User: How can a small helical binder grip a site where charged and polar helix side chains lie beside loops with only small nonpolar patches? The target is a thioesterase domain-containing protein from Amedibacterium intestinale.

Target sequence: MEKSLFEERVSYFIQQRQEKKDTINAMLQMQLVSINSEEKKVVIKFTVSTWELNPYQTLHGGIISAMADVAMGCVCYASSNAAATPTLQMSVSFIKAIKEGDEVLVEAICDHAGSRIAQARAFVSLIKDSSCYVNAHGSYAINLKQNKE

Starting minibinder: SELVREAERAIDEAIRLMREVDREYERNGDLDEDDYIKAQNALFEAAALYRKAARNGGDVRGLRRATKRALKEAGLEAPELKSLASHLLSVVNE

The predicted pose of the binder on its target:
Amino acid sequence: MEKSLFEERVSYFIQQRQEKKDTINAMLQMQLVSINSEEKKVVIKFTVSTWELNPYQTLHGGIISAMADVAMGCVCYASSNAAATPTLQMSVSFIKAIKEGDEVLVEAICDHAGSRIAQARAFVSLIKDSSCYVNAHGSYAINLKQNKE
Amino acid sequence: SELVREAERAIDEAIRLMREVDREYERNGDLDEDDYIKAQNALFEAAALYRKAARNGGDVRGLRRATKRALKEAGLEAPELKSLASHLLSVVNE
């Protein structure tokens, strides 16, 4: 049942964000690729769209950061009893440029879920190239109820 | 059909707990933290059991209809509970 609960929480997290159409998370067009409850890991796919590009025709660093953020928030949510896991801090390292049309894979792992704070990391690669394009780490609040809406 | 009955009991319990939390929300303008966690976990367990019943050849058509009706009749007001209800609706409509 714990394996089923992790998977159900991941499914809920992604569905909730897809339902709110005029939000960044909905516009990213997330596609859940895999769930590994034992490793507290998810892989989410994103396809790079024209609106996401910077003037240099590569994926905007802020958009990559949003992709990593939602994936890390997801595993932290799924690893806890939280009602919400808002971002406390995040650090992103941009290593290689991502281009229009690339299919981005974000692998996120929850390393620790304490009573009030969870910690996660993300690894960003492409379907066509498994090398590291971006890596991130962050901490997320474990809120036992949502404070806004 | 044992899986279907198990899913039905879990769905009924999840909705009951959600309604209790929603009544507290309506009285107090806020959710009790422990009661919300219980309702959330009950809902996720119910969703998982429904999927298990469906995957293992259970006839879930009646349970789907009953779940949709019960969620509509519950009339949940708290945003957090509406989000949970939406998830269960999505699961049973698969």
């Amino acid at each position: 049942m714990e394996k089923s609960l992790f998977e159900e929480r991941v499914s809920y997290f992604i569905q909730q964000r897809q339902e709110k159409k005029d939000t960044i998370n909905a516009m990213l067009q997330m596609q859940l690729v895999s769930i590994n409850s034992e490793e507290k890991k998810v892989v989410i796919k994103f396809t790079v769209s024209t609106w996401e590009l910077n003037p240099y025709q590569t994926l905007h660093g802020g958009i990559i950061s949003a992709m990593a953020d939602v994936a890390m928030g997801c595993v932290c949510y799924a690893s806890s009893n939280a009602a919400a896991t808002p971002t406390l801090q995040m650090s992103v390292s941009f290593i290689k440029a991502i281009k229009e049309g690339d299919e981005v894979l974000v692998e996120a792992i929850c390393d620790h879920a304490g009573s009030r704070i969870a910690q996660a990391r993300a690894f960003v690669s492409l379907i066509k190239d498994s090398s590291c394009y971006v890596n991130a780490h962050g901490s997320y609040a474990i809120n036992l109820k949502q404070n806004k809406e | 059909s044992e899986l279907v009955r198990e899913a039905e009991r879990a769905i009924d319990e999840a909705i009951r707990l959600m309604r209790e939390v929603d009544r507290e929300y309506e009285r107090n303008g806020d959710l009790d933290e422990d009661d919300y966690i219980k309702a959330q976990n009950a809902l996720f367990e119910a969703a998982a059991l429904y999927r298990k019943a469906a995957r293992n050849g259970g006839d879930v058509r009646g349970l789907r209809r009953a779940t949709k009706r019960a969620l509509k009749e519950a009339g949940l007001e708290a945003p957090e509970l509406k989000s949970l209800a939406s998830h269960l609706l999505s699961v049973v409509n698969e």

Advisor: It has to combine close packing with well-placed polar partners. Binder helices 2 and 4 meet the target helix bearing Glu8, Tyr12 and Gln15, and helix 2 also reaches target loops at Ala83 and Leu144. All structures and binding outcomes here are computed, and none is measured.

User: With the starting design as the current lead, what do the binder replacements A48Y and H87R do? Ala48 grazes target Ser4 and Glu8, while His87 hydrogen-bonds to Glu8 and Gln15 and rests against Ser11 and Tyr12.

Advisor: The mutant underperforms badly in silico, with no reliable bound structure. Tyrosine may crowd the interface, or arginine may fit poorly where a ring sat; the two cannot be separated.

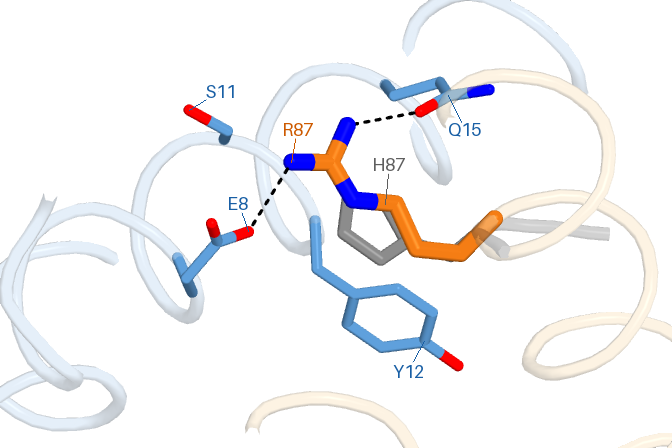
H87R near target Glu8, Ser11, Tyr12 and Gln15, with the old side chain gray, the new one orange and target residues blue. These views use one predicted model apiece and draw its polar contacts as dashes; the discussion ignores those that don't recur across predictions.

User: What about Y36F? Tyr36, in helix 2, lies against target Ala83.

Advisor: Predicted binding is about level, so the lead stays. Phenylalanine keeps that contact, suggesting the hydroxyl is dispensable. Target Lys145 loses its salt bridge to binder Asp30 but gains a backbone hydrogen bond with binder Glu33.

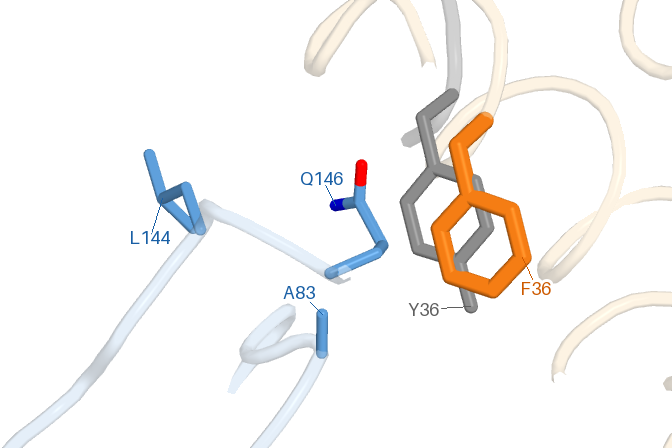
Y36F with target Ala83, Leu144 and Gln146.

User: And E33D with Q40H? In helix 2, Glu33 touches target Leu144 and Gln40 hydrogen-bonds to target Tyr77.

Advisor: This pair heavily underperforms in silico and cannot be placed with confidence. Histidine may miss glutamine's hydrogen bond, though this mutant isolates neither replacement.

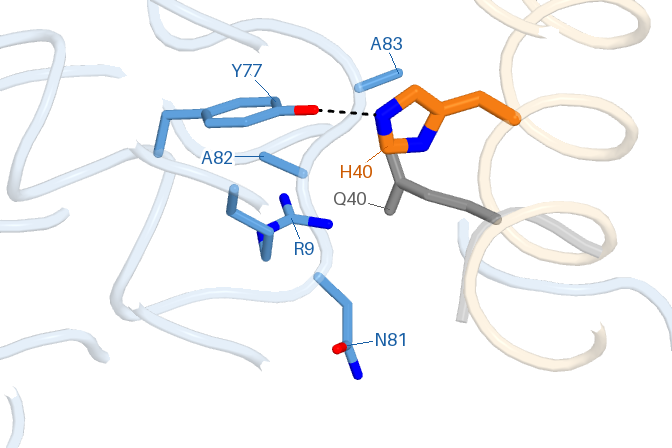
Q40H with target Arg9, Tyr77, Asn81, Ala82 and Ala83.

User: Ser83, in helix 4, sits against target Tyr12. How does S83T fare?

Advisor: It underperforms in silico, and its binding position is uncertain. Threonine's branch may be awkward in a helix so close to that ring.

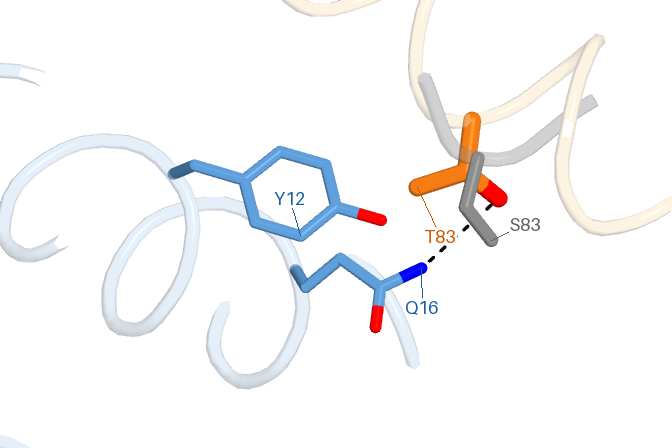
S83T with target Tyr12 and Gln16.

User: Asn41, in helix 2, only brushes target Leu5, Arg9 and Asn81. What does N41W do?

Advisor: In silico, it underperforms the current lead. No trustworthy complex emerges, perhaps because the indole needs more room than this spot offers.

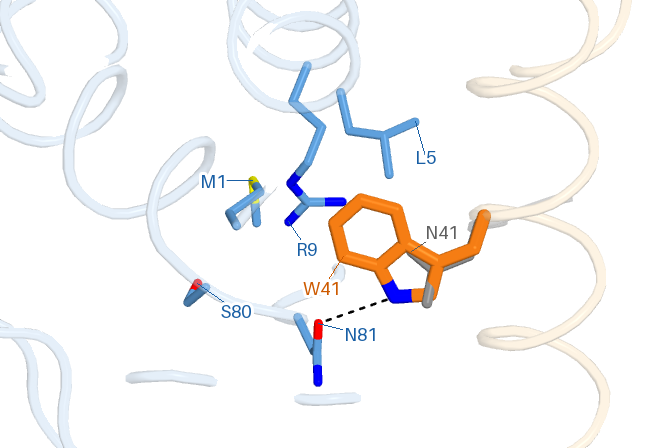
N41W with target Met1, Leu5, Arg9, Ser80 and Asn81.

User: What about I37L? Ile37, in helix 2, contacts target Asn81 and Leu144.

Advisor: The mutant outperforms in silico and becomes the current lead. Leu37 nestles against target Ala83 and Leu144, while binder Asn41 and Ser86 gain hydrogen bonds to target Asn81 and Gln15, respectively. Moving the branch away from the backbone probably suits this nonpolar patch.

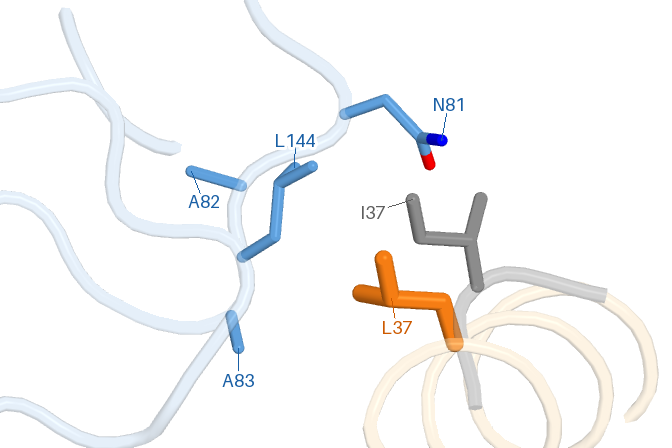
I37L with target Asn81, Ala82, Ala83 and Leu144.

User: Val91, in helix 4, makes only glancing contact with target Glu8. How does V91T compare?

Advisor: It underperforms by a wide margin in silico, leaving no dependable binding mode. So faint a contact does not explain this; the nonpolar side chain may support the binder's own fold.

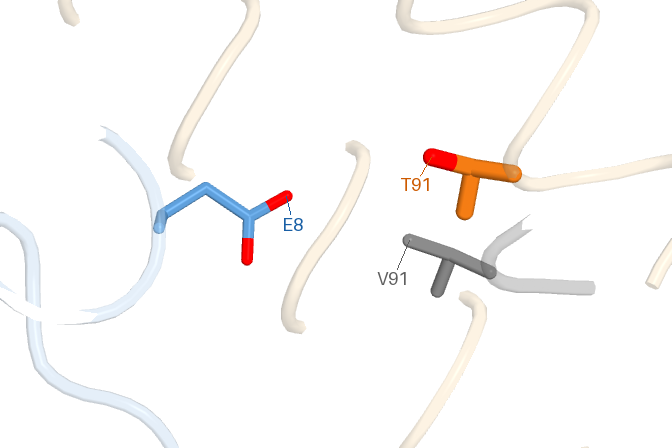
V91T with target Glu8.

User: And F44L? Phe44, in helix 2, lies among target Glu8, Arg9, Tyr12 and Tyr77.

Advisor: Here the mutant sharply underperforms in silico. Leucine retains only Arg9 and Tyr12, and binder Gln40 and Asn41 lose hydrogen bonds to the target's Ala82 backbone and Asn81. A broad, flat ring seems necessary to fill this space.

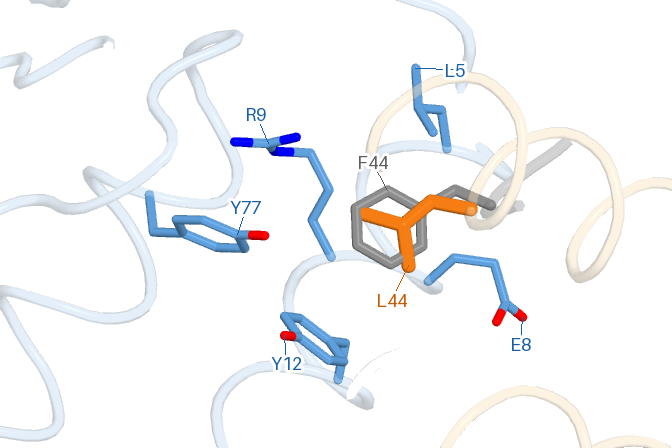
F44L with target Leu5, Glu8, Arg9, Tyr12 and Tyr77.

User: What does Y36F do with Leu37 in place? Tyr36 still touches target Ala83.

Advisor: This time it outperforms in silico and is carried forward. Phe36 keeps Ala83, and binder Leu37 adds target Ala82. Since the same replacement was neutral beside isoleucine, the two neighbors probably settle onto the loop together.

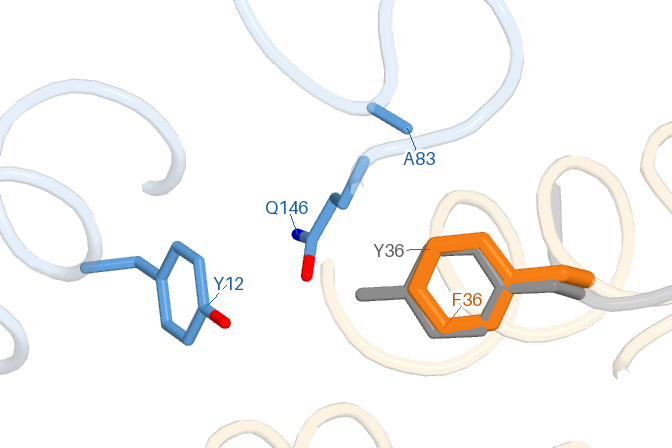
Y36F with target Tyr12, Ala83 and Gln146.

User: Asn41 now hydrogen-bonds to target Asn81. What happens with N41E?

Advisor: The prediction is roughly unchanged, and Asn41 stays. Glutamate only skims target Leu5 and Asn81, but binder Gln40 and the Leu37 backbone take up hydrogen bonding to Asn81, which may compensate.

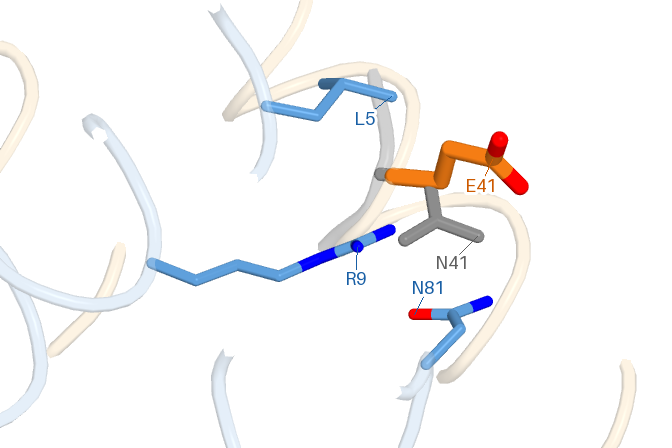
N41E with target Leu5, Arg9 and Asn81.

User: How about E2R with H87Y? Glu2, in helix 1, has no lasting target contact. His87 bonds to target Glu8 and Gln15 and leans on Ser11 and Tyr12.

Advisor: Together they strongly outperform in silico, and both enter the current lead. Tyr87 hydrogen-bonds to Glu8's side chain and backbone while still lying against Ser11 and Tyr12. Binder Ser90 picks up target Gln15, binder Asn41 bonds to target Arg9, and binder Ala48 meets Glu8. Arg2 makes no steady contact, so tyrosine's reach is the likelier explanation, though neither replacement is tested alone.

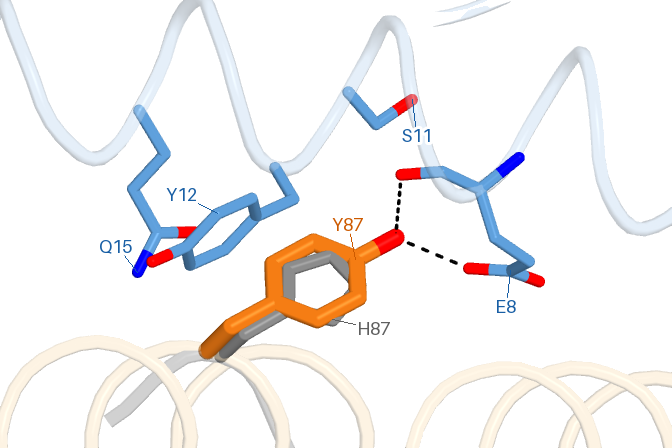
H87Y with target Glu8, Ser11, Tyr12 and Gln15.

User: And D30E with N41E? Asp30, in a binder loop, forms a salt bridge with target Lys145, and Asn41 bonds to target Arg9 and Asn81.

Advisor: The mutant ties with the current lead in silico and is not kept. Glu30 has no persistent partner and Glu41 just grazes Asn81, so those polar links appear expendable.

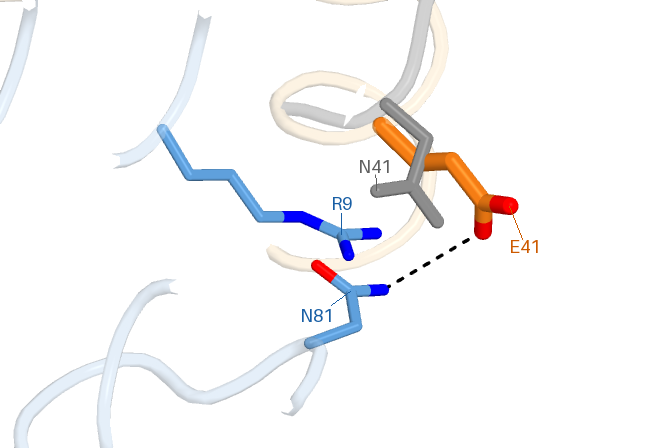
N41E with target Arg9 and Asn81.

User: What about E33D alone? Glu33 now rests on target Leu144 and Lys145.

Advisor: Modelled binding hardly moves, so Glu33 remains. Aspartate keeps both contacts and adds a salt bridge to Lys145, perhaps too exposed to matter. This casts suspicion on Q40H in the earlier pair, although the background differs.

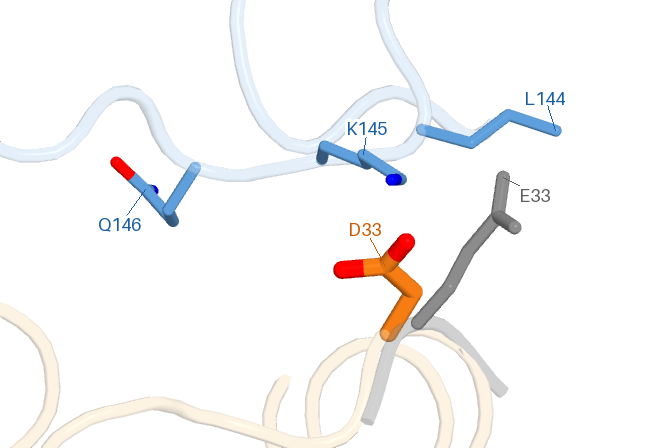
E33D with target Leu144, Lys145 and Gln146.

User: What do A47I and Y87F do? Ala47, in helix 2, touches target Glu8, and Tyr87 hydrogen-bonds to it while contacting Ser11 and Tyr12.

Advisor: In silico, the combination underperforms severely. Ile47 still touches Glu8, and Phe87 keeps Ser11 and Tyr12 but loses both hydrogen bonds. Binder Leu37 and Gln40 also let go of target Ala82. The missing hydroxyl, isoleucine's bulk or both could be responsible.

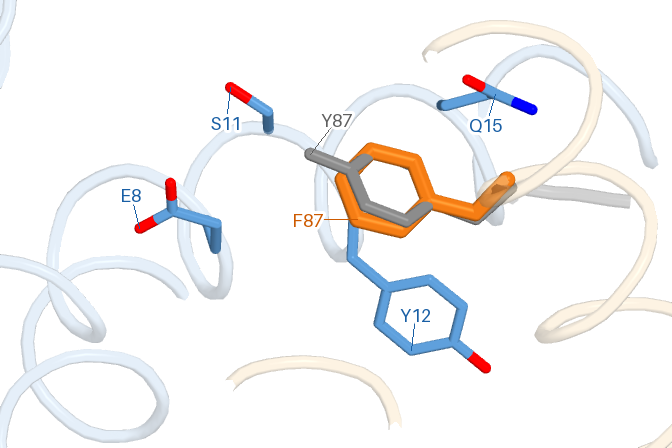
Y87F with target Glu8, Ser11, Tyr12 and Gln15.

User: And F44Y, where Phe44 contacts target Glu8, Arg9, Tyr12 and Tyr77?

Advisor: It greatly underperforms in silico. Tyr44 keeps the first three and hydrogen-bonds to Tyr77, but binder Phe36 loses target Ala83, and binder Leu37 and Gln40 lose target Ala82. Accommodating the hydroxyl probably shifts helix 2 away from that loop.

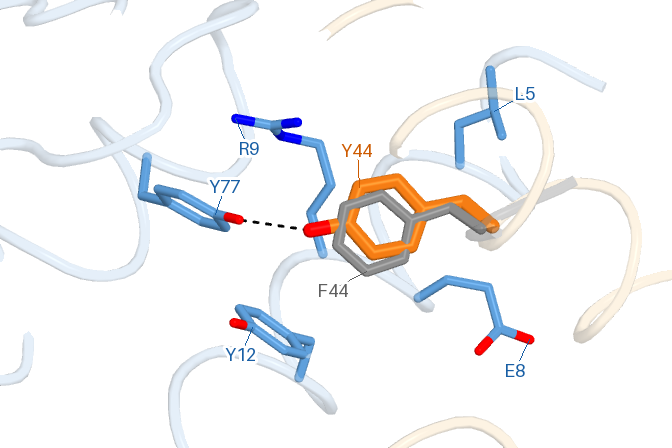
F44Y with target Leu5, Glu8, Arg9, Tyr12 and Tyr77.

User: Ala47 sits against target Glu8. How does A47W fare?

Advisor: Tryptophan makes the mutant underperform drastically in silico, with no convincing docked arrangement. The gap beside Glu8 probably fits only a small residue, which would also agree with the mutant containing A47I.

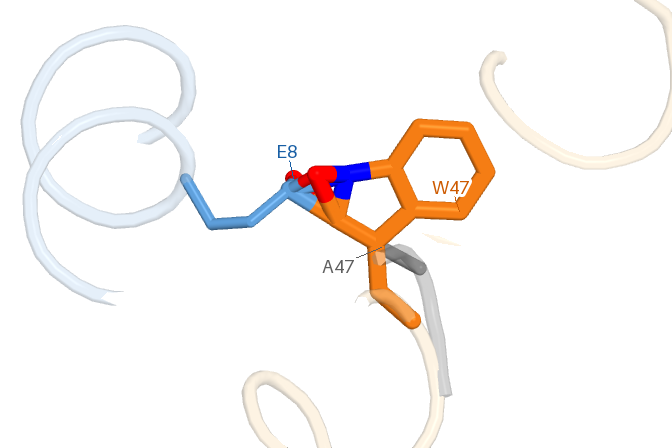
A47W with target Glu8.

User: What about E80Y? Glu80, in helix 4, contacts target Gln146.

Advisor: This mutant underperforms in silico. Tyrosine spreads across target Gln146, Asn147 and Lys148 and bonds to the Lys148 backbone, but binder Leu37 loses target Ala82 and binder Asn41 loses target Arg9. Extra contact with the target's tail may come at the expense of the central fit.

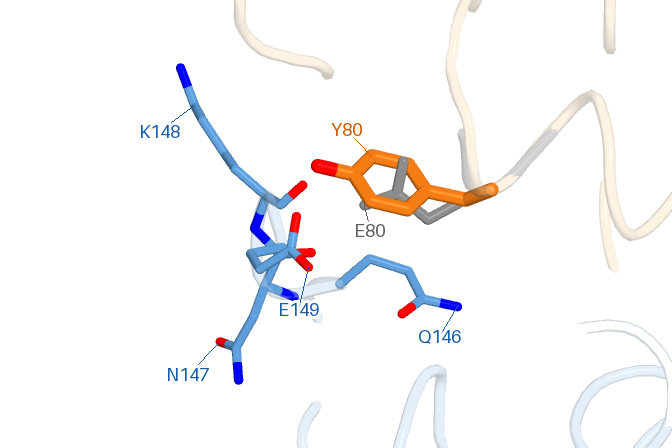
E80Y with target Gln146, Asn147, Lys148 and Glu149.

User: Gly29, in a binder loop, scarcely reaches target Lys148. What does G29E do?

Advisor: It performs on a par in silico and is not adopted. Glutamate finds no stable partner, probably staying in solvent.

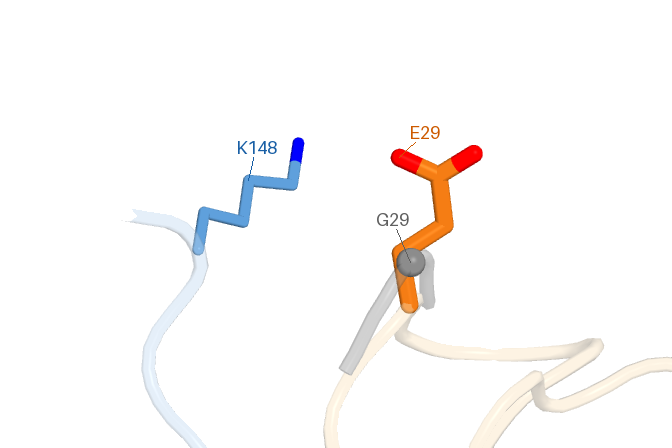
G29E with target Lys148.

User: Which design is best overall, and what does this target want?

Advisor: The best carries E2R, Y36F, I37L and H87Y. It far outperforms the start in silico, with a confidently predicted interface.

Final sequence: SRLVREAERAIDEAIRLMREVDREYERNGDLDEDDFLKAQNALFEAAALYRKAARNGGDVRGLRRATKRALKEAGLEAPELKSLASYLLSVVNE

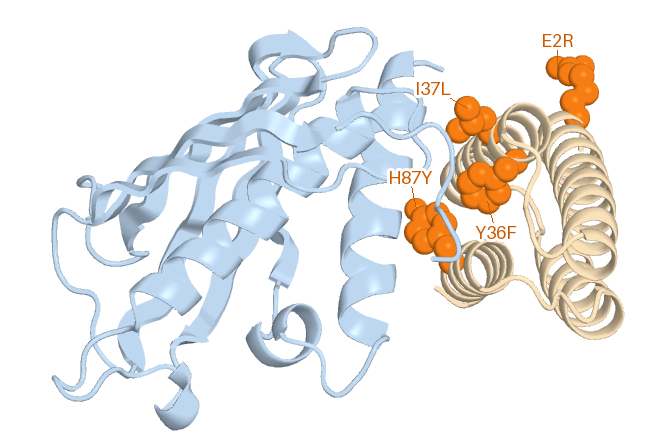
The final complex, with the target pale blue, the binder pale orange and side chains that differ from the start as orange spheres.

The predictions favor phenylalanine at binder position 44, among target Glu8, Arg9, Tyr12 and Tyr77, and nonpolar Phe36 and Leu37 on the target patch of Ala82, Ala83 and Leu144. They also favor Tyr87, introduced alongside Arg2, whose ring meets target Tyr12 while it hydrogen-bonds to Glu8. Binder Gln40, Arg51, Ser86 and Ser90 supply polar partners for target Tyr77, Glu8, Glu19 and Gln15, respectively, though none is varied alone.

In the binder, the predictions favor keeping Ala47 and Ser83 small and Val91 nonpolar, and avoiding leucine or tyrosine at 44, tryptophan at 41 and tyrosine at 80. The acidic replacements at 29, 30, 33 and 41 bring no computed gain. Added contacts appear worthwhile only when the central packing survives.